Mutating a minibinder against uracil-DNA glycosylase

The target is uracil-DNA glycosylase from Streptococcus.

Target sequence: MQHSTWHELIKQELPEHYFGRINQFMDCVYQQELVYPPREKVFNAIQTTALEDVKVVIIGQDPYHGPNQAQGLSFSVPEDIPAPPSLQNILKELAEDLGQRDHHDLTPWAQQGVLLLNACLTVPAGRANGHAGQIWEPFTDAIIKVVNQKETPVVFILWGGFARKKKL

Starting binder sequence: MSLEELLDRLEKFGMPAEVIGKNDKNLVIYFDIPAFSKLSDDEREEMEDKVESFQEELEEEDGGDDFVDAILIVLSLILDALRSPR

Folding the sequences together gives this model.
């Protein structure tokens, strides 16, 4: 995550050396267990949606914990993977019902200014919320703070009881 | 469109959504997903028609108002949810 407008602004909202702590956490968990998403996709939300383009933020809890589902974009699964059966997947169920599998992959929305952000960016396989409360929440809170400082209006969508408790 | 005009329109739509925070730059909307799933087929179709009409009205606005653009995206997300089968 170098040379992006996100990097320096997020860093300013975090304690000193926090990116190093994140890297140490990731080195540890990806070595010791099966973790989703693939490590190269962990920061996909802020890599796909540039800060200047953010118009809408949708906040999820943590990545899907099944194989081949999580892409680093909240609620999004690869086009060829069945949508998980949950209320959090309503948007993706619509795409399936219309017979258009490209709607499972929400990358086009992210490219149009929808920041698809989970509060926790990694999950151990088969253990929903297994990484919650450890390293990610200060980082994702910093992202939200950076978005709140934009000169342009932003709409935040809180989805379900988890998201209602998130403070903005 | 001003934030006040937008909030007035959202209230008049009667969507199962609640504005839980606002300031001069940001709007926080909570979507009551269980309430969406409880709508009858007729209620969903009526709400879908209202959202489509509002979307068309906003698309006729001049200029690249970033706030209107954000709301258009939100309306598209709402339409996707309304068009989902039960």
């Amino acid at each position: 995550m170098q040379h992006s407008t996100w990097h320096e602004l997020i860093k300013q909202e975090l304690p000193e050396h926090y990116f190093g702590r994140i890297n140490q956490f990731m080195d540890c968990v990806y070595q010791q267990e099966l973790v989703y998403p693939p490590r190269e996709k962990v920061f996909n939300a802020i890599q796909t949606t540039a800060l200047e383009d953010v118009k809408v933020v949708i906040i999820g809890q943590d990545p899907y914990h099944g194989p081949n589902q999580a892409q680093g974009l909240s609620f999004s699964v690869p086009e060829d993977i069945p949508a998980p059966p949950s209320l959090q997947n309503i948007l993706k169920e619509l795409a399936e019902d219309l017979g258009q599998r490209d709607h499972h992959d929400l990358t086009p929305w992210a490219q149009q200014g929808v920041l698809l952000l989970n509060a926790c960016l990694t999950v151990p396989a088969g253990r929903a919320n297994g990484h919650a409360g450890q390293i990610w929440e200060p980082f994702t809170d910093a992202i939200i703070k950076v978005v709140n400082q934009k000169e342009t209006p932003v709409v935040f969508i809180l989805w379900g009881g988890f998201a209602r408790k998130k403070k903005l | 469109m001003s934030l006040e005009e937008l909030l007035d329109r959202l209230e008049k739509f009667g969507m199962p959504a609640e504005v839980i925070g606002k300031n001069d730059k940001n709007l926080v909307i909570y979507f009551d997903i269980p309430a969406f799933s409880k709508l009858s087929d007729d209620e969903r179709e009526e709400m879908e028609d209202k959202v489509e009409s509002f979307q068309e009205e906003l698309e006729e606005e001049d200029g690249g108002d970033d706030f209107v653009d954000a709301i258009l995206i939100v309306l598209s997300l709402i339409l996707d949810a309304l068009r989902s089968p039960r």

All structures and outcomes here come from computed predictions of the interface, not from measurement.

The first design adds p.Tyr30Glu to the starting binder, and its predicted interaction keeps about the strength of the parent, meaning the best design so far. Tyr30, on the binder's second strand, lies against target Leu158, Gly160 and Arg164. Glutamate could pair with that arginine, but no reliable pose emerges to show it. The parent stays.

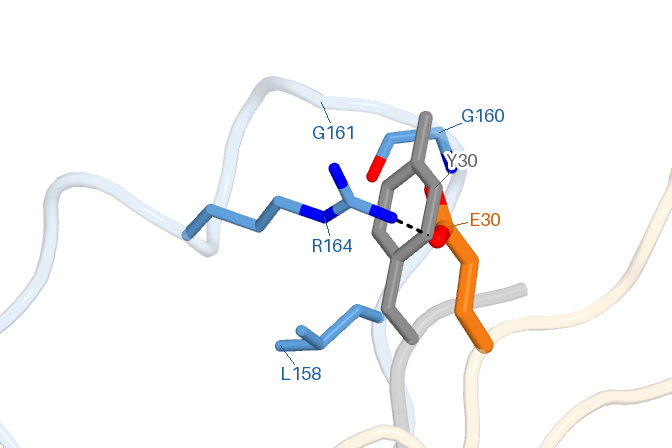
The p.Tyr30Glu site with target Leu158, Gly160, Gly161 and Arg164, with the old side chain gray, the new one orange and target residues blue. Here and below, any dashes link polar atoms that lie close in one sampled model; the text follows the consensus of the predictions, so the two can differ.

With p.Leu27Tyr, the binder's hold on the target is expected to stay about the same. Binder Leu27 pairs its backbone with target Val154 and Phe156, strand against strand. Tyrosine keeps only the Val154 pairing, and as the pose shifts, binder Asn26 leaves Phe156. The larger ring brings no evident benefit and is dropped.

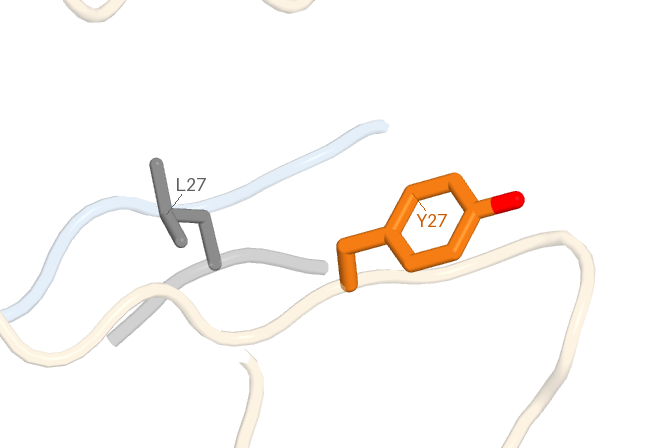
The p.Leu27Tyr site, with the old binder laid onto the new pose and no target residue near enough to draw.

Relative to the parent, p.Arg83Trp+p.Pro85Thr is predicted to bind about the same. Both positions lie toward the end of the binder's fourth helix, where Arg83 has no lasting contact and Pro85 only grazes target Asp97. The variant's pose is too uncertain to assign new contacts, and neither mutation is kept.

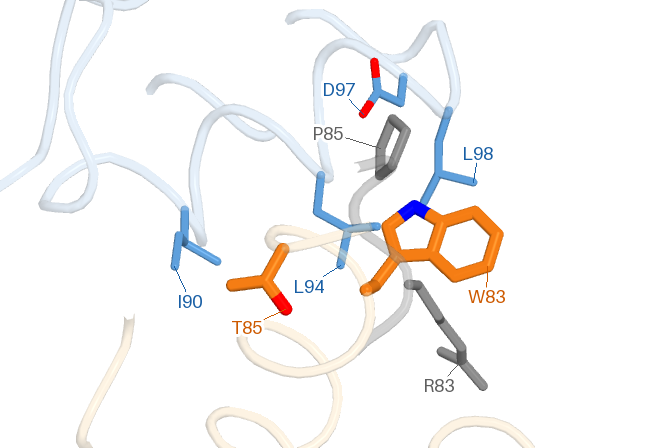
The p.Arg83Trp+p.Pro85Thr variant laid onto the parent's pose, with target Ile90, Leu94, Asp97 and Leu98.

Under p.Ile29Val+p.Phe67Met, predicted affinity holds roughly steady. On the binder's second strand, the shorter valine keeps the backbone hydrogen bonds to target Phe156 and Leu158 but loses isoleucine's contact with Val155. On the fourth helix, methionine retains phenylalanine's contact with target Pro153 and also reaches Val155, so the two changes may offset each other. The parent is unchanged.

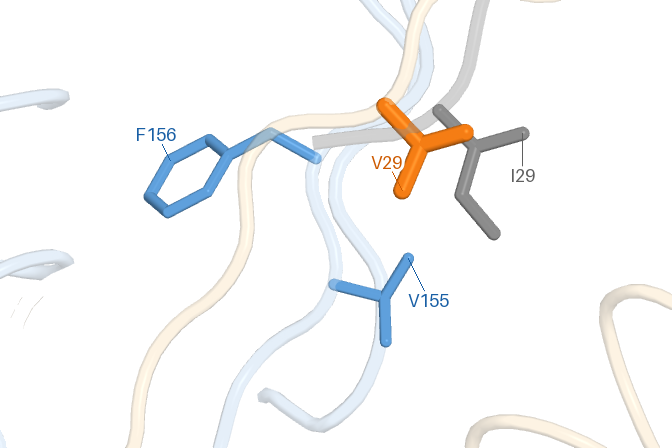
The p.Ile29Val site with target Val155 and Phe156.

The p.Leu27Met+p.Ala70Phe variant is predicted to bind the target worse. In the parent, Leu27 takes part in the strand pairing and Ala70, on the fourth helix, rests against target Lys55. A phenyl ring may be too bulky to replace that methyl group, but the variant has no dependable pose and neither mutation is tested alone. Both are discarded.

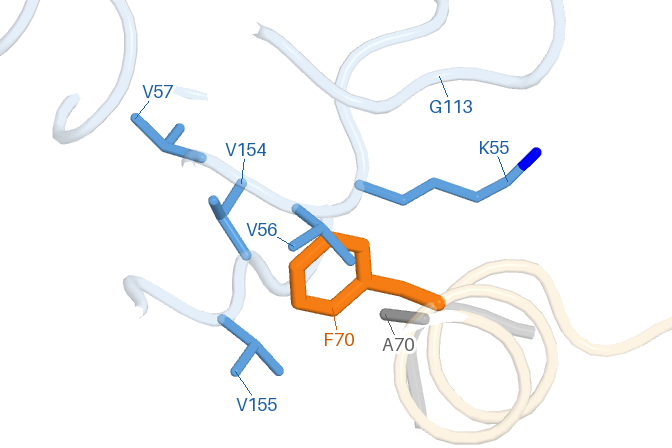
The p.Ala70Phe site laid onto the parent's pose, with target Lys55, Val56, Val57, Gly113, Val154 and Val155.

The modelled interaction of p.Asp66Thr+p.Ser84Tyr is about as strong as the parent's. On the binder's fourth helix, Asp66 touches target Thr152 and Pro153, while Ser84 just brushes Asp97. The placement of the variant is unresolved, so the effects of removing the charge and adding the ring are unclear. The starting binder remains the parent.

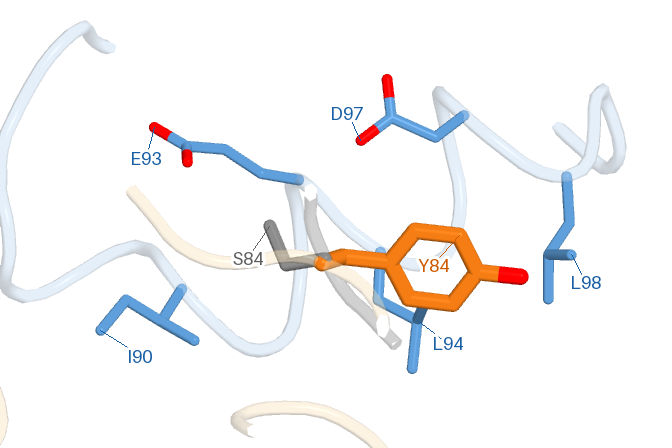
The p.Ser84Tyr site laid onto the parent's pose, with target Ile90, Glu93, Leu94, Asp97 and Leu98.

With p.Asn26Arg+p.Pro85Phe, the predicted hold on the target tightens greatly. Asn26, at the start of the binder's second strand, hydrogen bonds to target Asn148 and the backbone of Val154. Arginine keeps a bond to Asn148 and reaches the backbone of Val147, Asn148, Lys150 and Thr152, where a target helix ends in a loop. Its long, positively charged side chain is well suited to the carbonyl oxygens exposed at such a turn. Phe85 makes no persistent contact here, so arginine is the likelier contributor, although the pair is never separated. The pose shifts, bringing binder Leu27 and Ala70 onto target Val155 and breaking the salt bridge from binder Glu18 to target Arg164. This design becomes the parent.

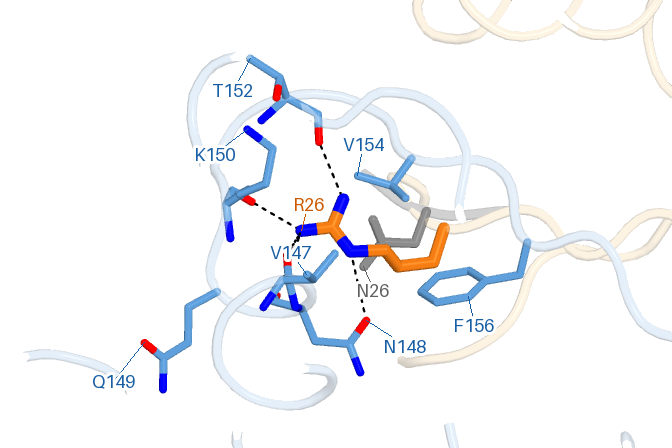
The p.Asn26Arg site with target Val147, Asn148, Gln149, Lys150, Thr152, Val154 and Phe156.

Compared with this parent, p.Ile29Leu is predicted to bind better. Leucine preserves the backbone bonds to target Phe156 and Leu158 and the packing against Val155, while giving up isoleucine's contact with Ile157. The pose adjusts: binder Glu18 regains Arg164 and binder Val28 returns to Phe156 and Leu168, though some other contacts lapse. Moving the side-chain branch away from the backbone may let the strand settle more favorably. Leu29 is carried forward.

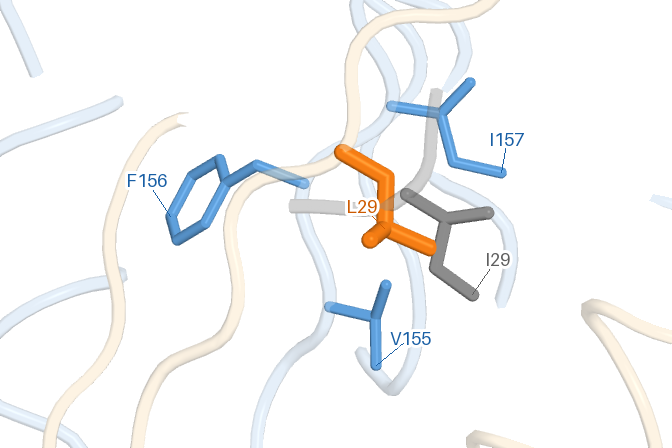
The p.Ile29Leu site with target Val155, Phe156 and Ile157.

Under p.Tyr30Ala, computed affinity goes down. The binder's tyrosine covers target Leu158, Gly160 and Arg164, whereas alanine scarcely reaches Leu158 and Arg164. The position appears to need a side chain long enough to span this patch, and Tyr30 stays.

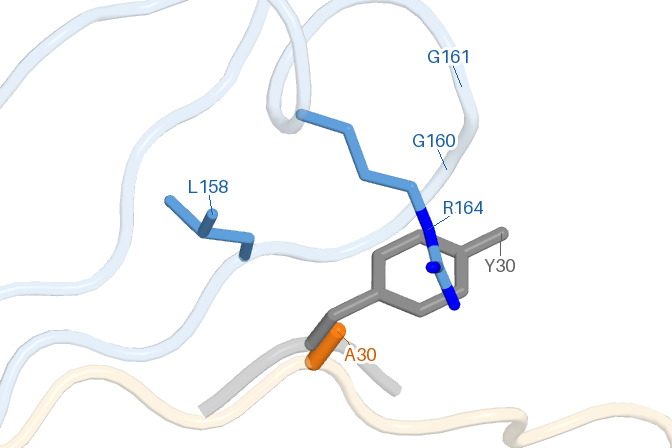
The p.Tyr30Ala site with target Leu158, Gly160, Gly161 and Arg164.

The p.Asp66Glu+p.Ala70Val variant is predicted to bind better. On the fourth helix, glutamate touches target Pro153 just as aspartate does. Valine keeps alanine's contact with target Lys55 and adds Pro153 and Val155, suggesting that a modest nonpolar enlargement fills spare room. Elsewhere, binder Leu3 gains target Val155 and binder Leu77 gains Ile58. The contacts point toward Val70, but its effect is not isolated, and both mutations enter the parent.

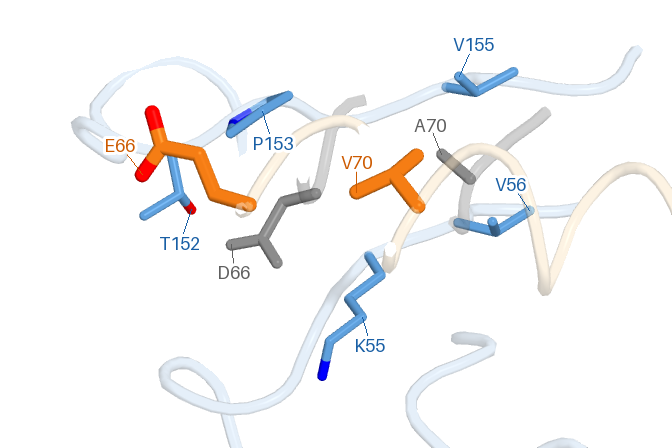
The p.Asp66Glu+p.Ala70Val sites with target Lys55, Val56, Thr152, Pro153 and Val155.

The interaction modelled for p.Ser37Ala+p.Ser84Met loses strength against the parent. Alanine, on the binder's second helix, gives up a faint contact with target Glu93. Ser84 skims target Leu94 and Leu98, while methionine skims Leu87, Leu91, His103, Leu106 and Trp109 without settling on any. Binder Leu3, Asp69 and Ser76 lose target Val155, Lys55 and Trp109, respectively. The longer side chain may disturb the seating of the fourth helix. Neither mutation is kept.

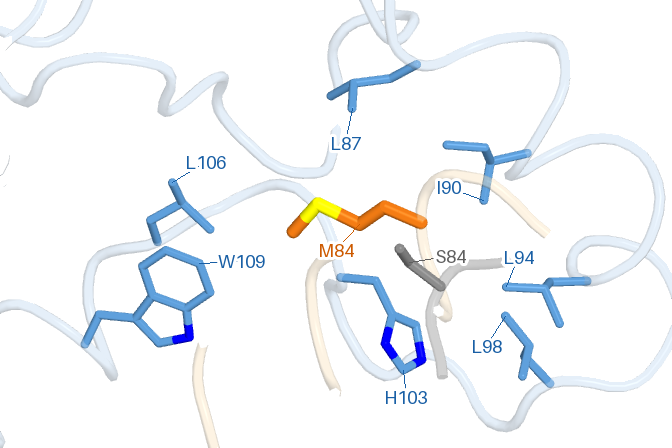
The p.Ser84Met site with target Leu87, Ile90, Leu94, Leu98, His103, Leu106 and Trp109.

With p.Tyr30Glu+p.Ser84Met, the binder's hold is expected to loosen greatly. Glu30 retains tyrosine's packing on target Leu158 and Gly160, hydrogen bonds to the Gly161 backbone and forms a salt bridge with Arg164. Met84 now rests on target His103, but binder Leu3, Ser76 and Leu77 lose Val155, Trp109 and Ile58, respectively. An attractive new charge pair evidently does not guarantee a better interface overall. The parent stays.

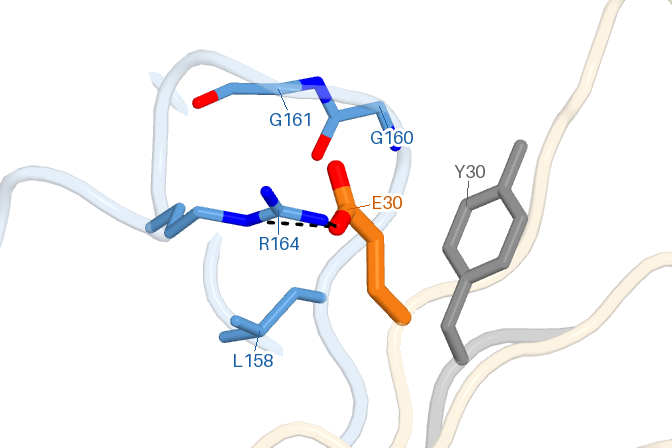
The p.Tyr30Glu site with target Leu158, Gly160, Gly161 and Arg164.

Relative to the parent, p.Glu60Ala is predicted to bind worse. The position is on the binder's third helix, and neither side chain has a stable contact with the target. Binder Leu3 and Asp69 lose their partners, while Phe67 and Asp80 gain target Val155 and His103. The contacts offer no clear explanation, and Glu60 stays.

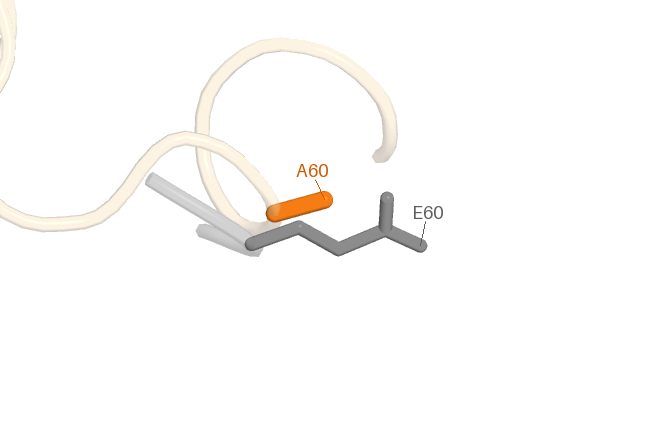
The p.Glu60Ala site, with no target residue near enough to draw.

Under p.Tyr30Glu+p.Ser37Ala, predicted affinity is about level with the parent's. Glu30 covers the same target residues as tyrosine and again bonds to Gly161 and Arg164, while Ala37 loses the glancing contact with Glu93. The new polar bonds may only compensate for the missing ring. Each of these mutations fares worse when paired with p.Ser84Met, which implicates methionine in those earlier losses. The parent is retained.

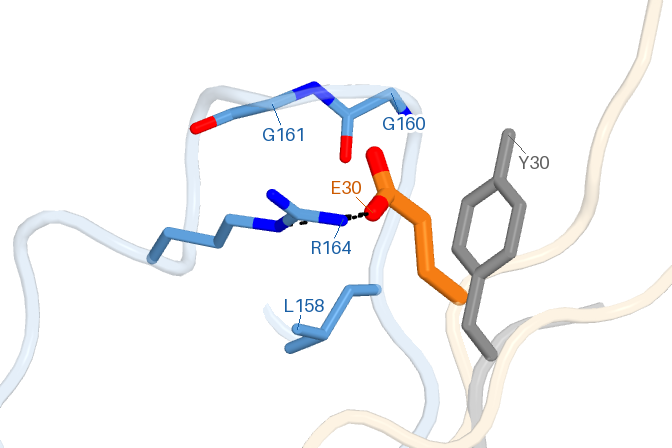
The p.Tyr30Glu site in the design that also carries p.Ser37Ala, with target Leu158, Gly160, Gly161 and Arg164.

The p.Val28Ile+p.Arg83Glu variant is predicted to bind far worse. On the second strand, isoleucine meets the same target residues as valine: Phe156, Leu158 and Leu168. Arg83 has no regular partner, and the glutamate replacing it grazes target Glu93, putting like charges near each other. Binder Leu3, Asp69 and Ser76 lose their contacts. Repulsion or crowding could be responsible, but this design cannot distinguish them, and both mutations are dropped.

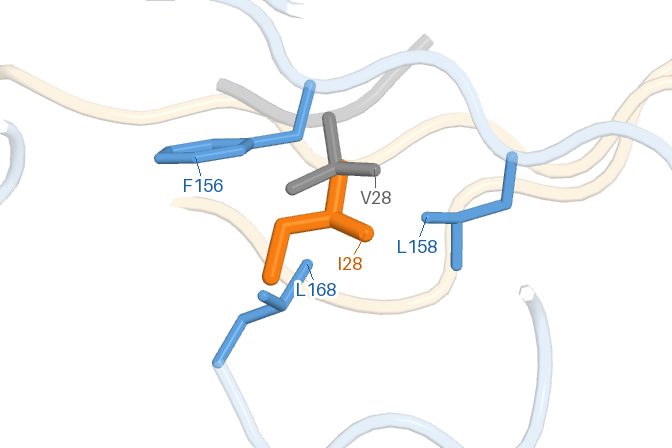
The p.Val28Ile site with target Phe156, Leu158 and Leu168.

The computed interaction of p.Lys38Ser is much weaker than the parent's. Neither lysine nor serine at this second-helix position holds a contact with the target. The pose nonetheless shifts, with binder Val74 gaining target Ile157 and binder Leu3, Asp69 and Ser76 losing their partners. The cause is not apparent from the contacts and may lie within the binder's own fold. Lys38 stays.

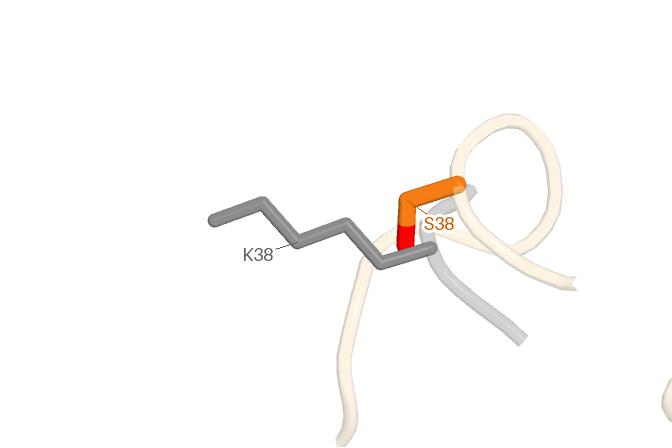
The p.Lys38Ser site, with the old binder laid onto the new pose and no target residue near enough to draw.

With p.Tyr30Gln+p.Pro34His, the predicted hold loosens. Glutamine hydrogen bonds to target Arg164 and the backbone of Leu158 and Gly160, but of tyrosine's packing it keeps only Leu158. Neutral glutamine also cannot form the salt bridge that glutamate does. Position 34, on the second helix, makes no consistent contact as either residue, though replacing a rigid proline could alter the local backbone. Either mutation might account for the loss, and neither is kept.

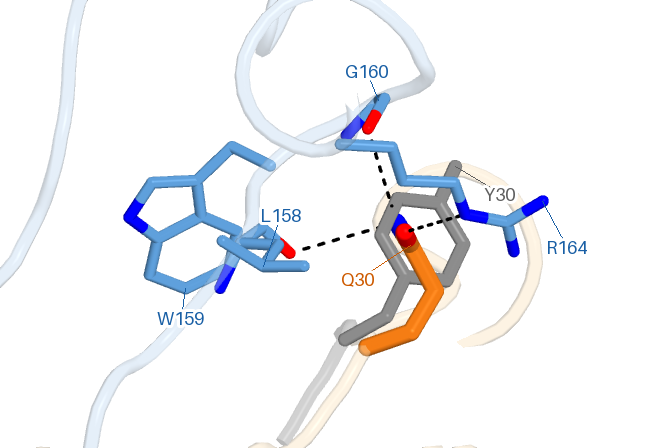
The p.Tyr30Gln site with target Leu158, Trp159, Gly160 and Arg164.

Against the parent, p.Leu29Arg is predicted to bind far worse. Arginine maintains the backbone bonds to target Phe156 and Leu158 but loses leucine's packing on Val155. The pose shifts, undoing binder Glu18's salt bridge and Val28's contact with Phe156. A long, charged side chain probably suits this nonpolar site poorly, and Leu29 stays.

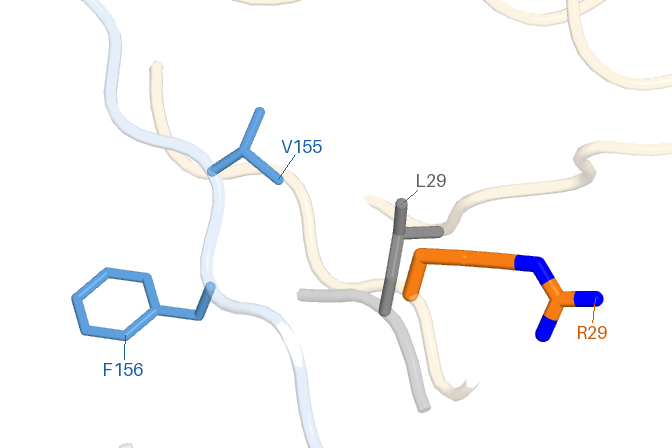
The p.Leu29Arg site with target Val155 and Phe156.

The best design overall carries p.Asn26Arg+p.Ile29Leu+p.Asp66Glu+p.Ala70Val+p.Pro85Phe. It is predicted to bind far better than the starting binder, and its interface is modelled with confidence.

Final binder sequence: MSLEELLDRLEKFGMPAEVIGKNDKRLVLYFDIPAFSKLSDDEREEMEDKVESFQEELEEEDGGDEFVDVILIVLSLILDALRSFR

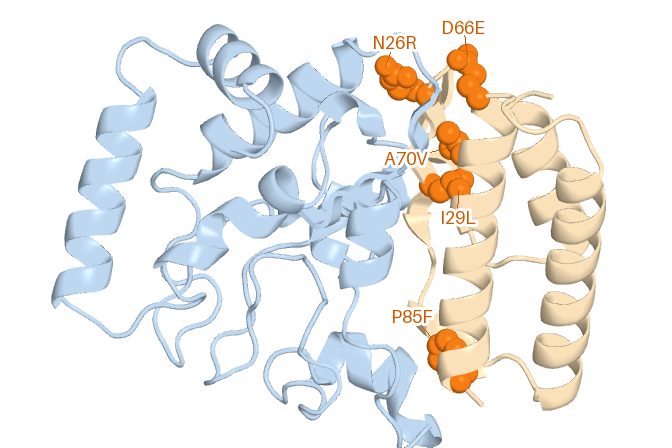
The whole final complex, with the target pale blue, the binder pale orange and side chains that differ from the start as orange spheres.

The predictions favor a binder whose second strand pairs with the backbone of target Val154, Phe156 and Leu158. Along that strand, they favor arginine at binder position 26 for the target's Val147 to Thr152 turn, valine at 28 against Phe156, Leu158 and Leu168, and leucine at 29 against Val155. Position 30 appears to need reach toward target Arg164, which tyrosine or glutamate supplies, and binder Glu18 forms a salt bridge with the same arginine.

The binder's fourth helix provides the other main surface, and here the models favor mostly nonpolar packing. Val70, introduced together with Glu66, fits against target Lys55, Pro153 and Val155. Binder Leu77 meets target Val56, Ile58, Trp109 and Val114, Asp80 hydrogen bonds to Trp109, and Phe85 lies on Leu94 in the final model.

The predictions disfavor arginine at 29, alanine at 30 and, by inference, methionine at 84. Phe70, Ile28, Glu83, Gln30 and His34 are suspect only as members of pairs. The models also favor keeping binder Lys38 and Glu60, since replacing either weakens predicted binding even though neither has a lasting contact with the target.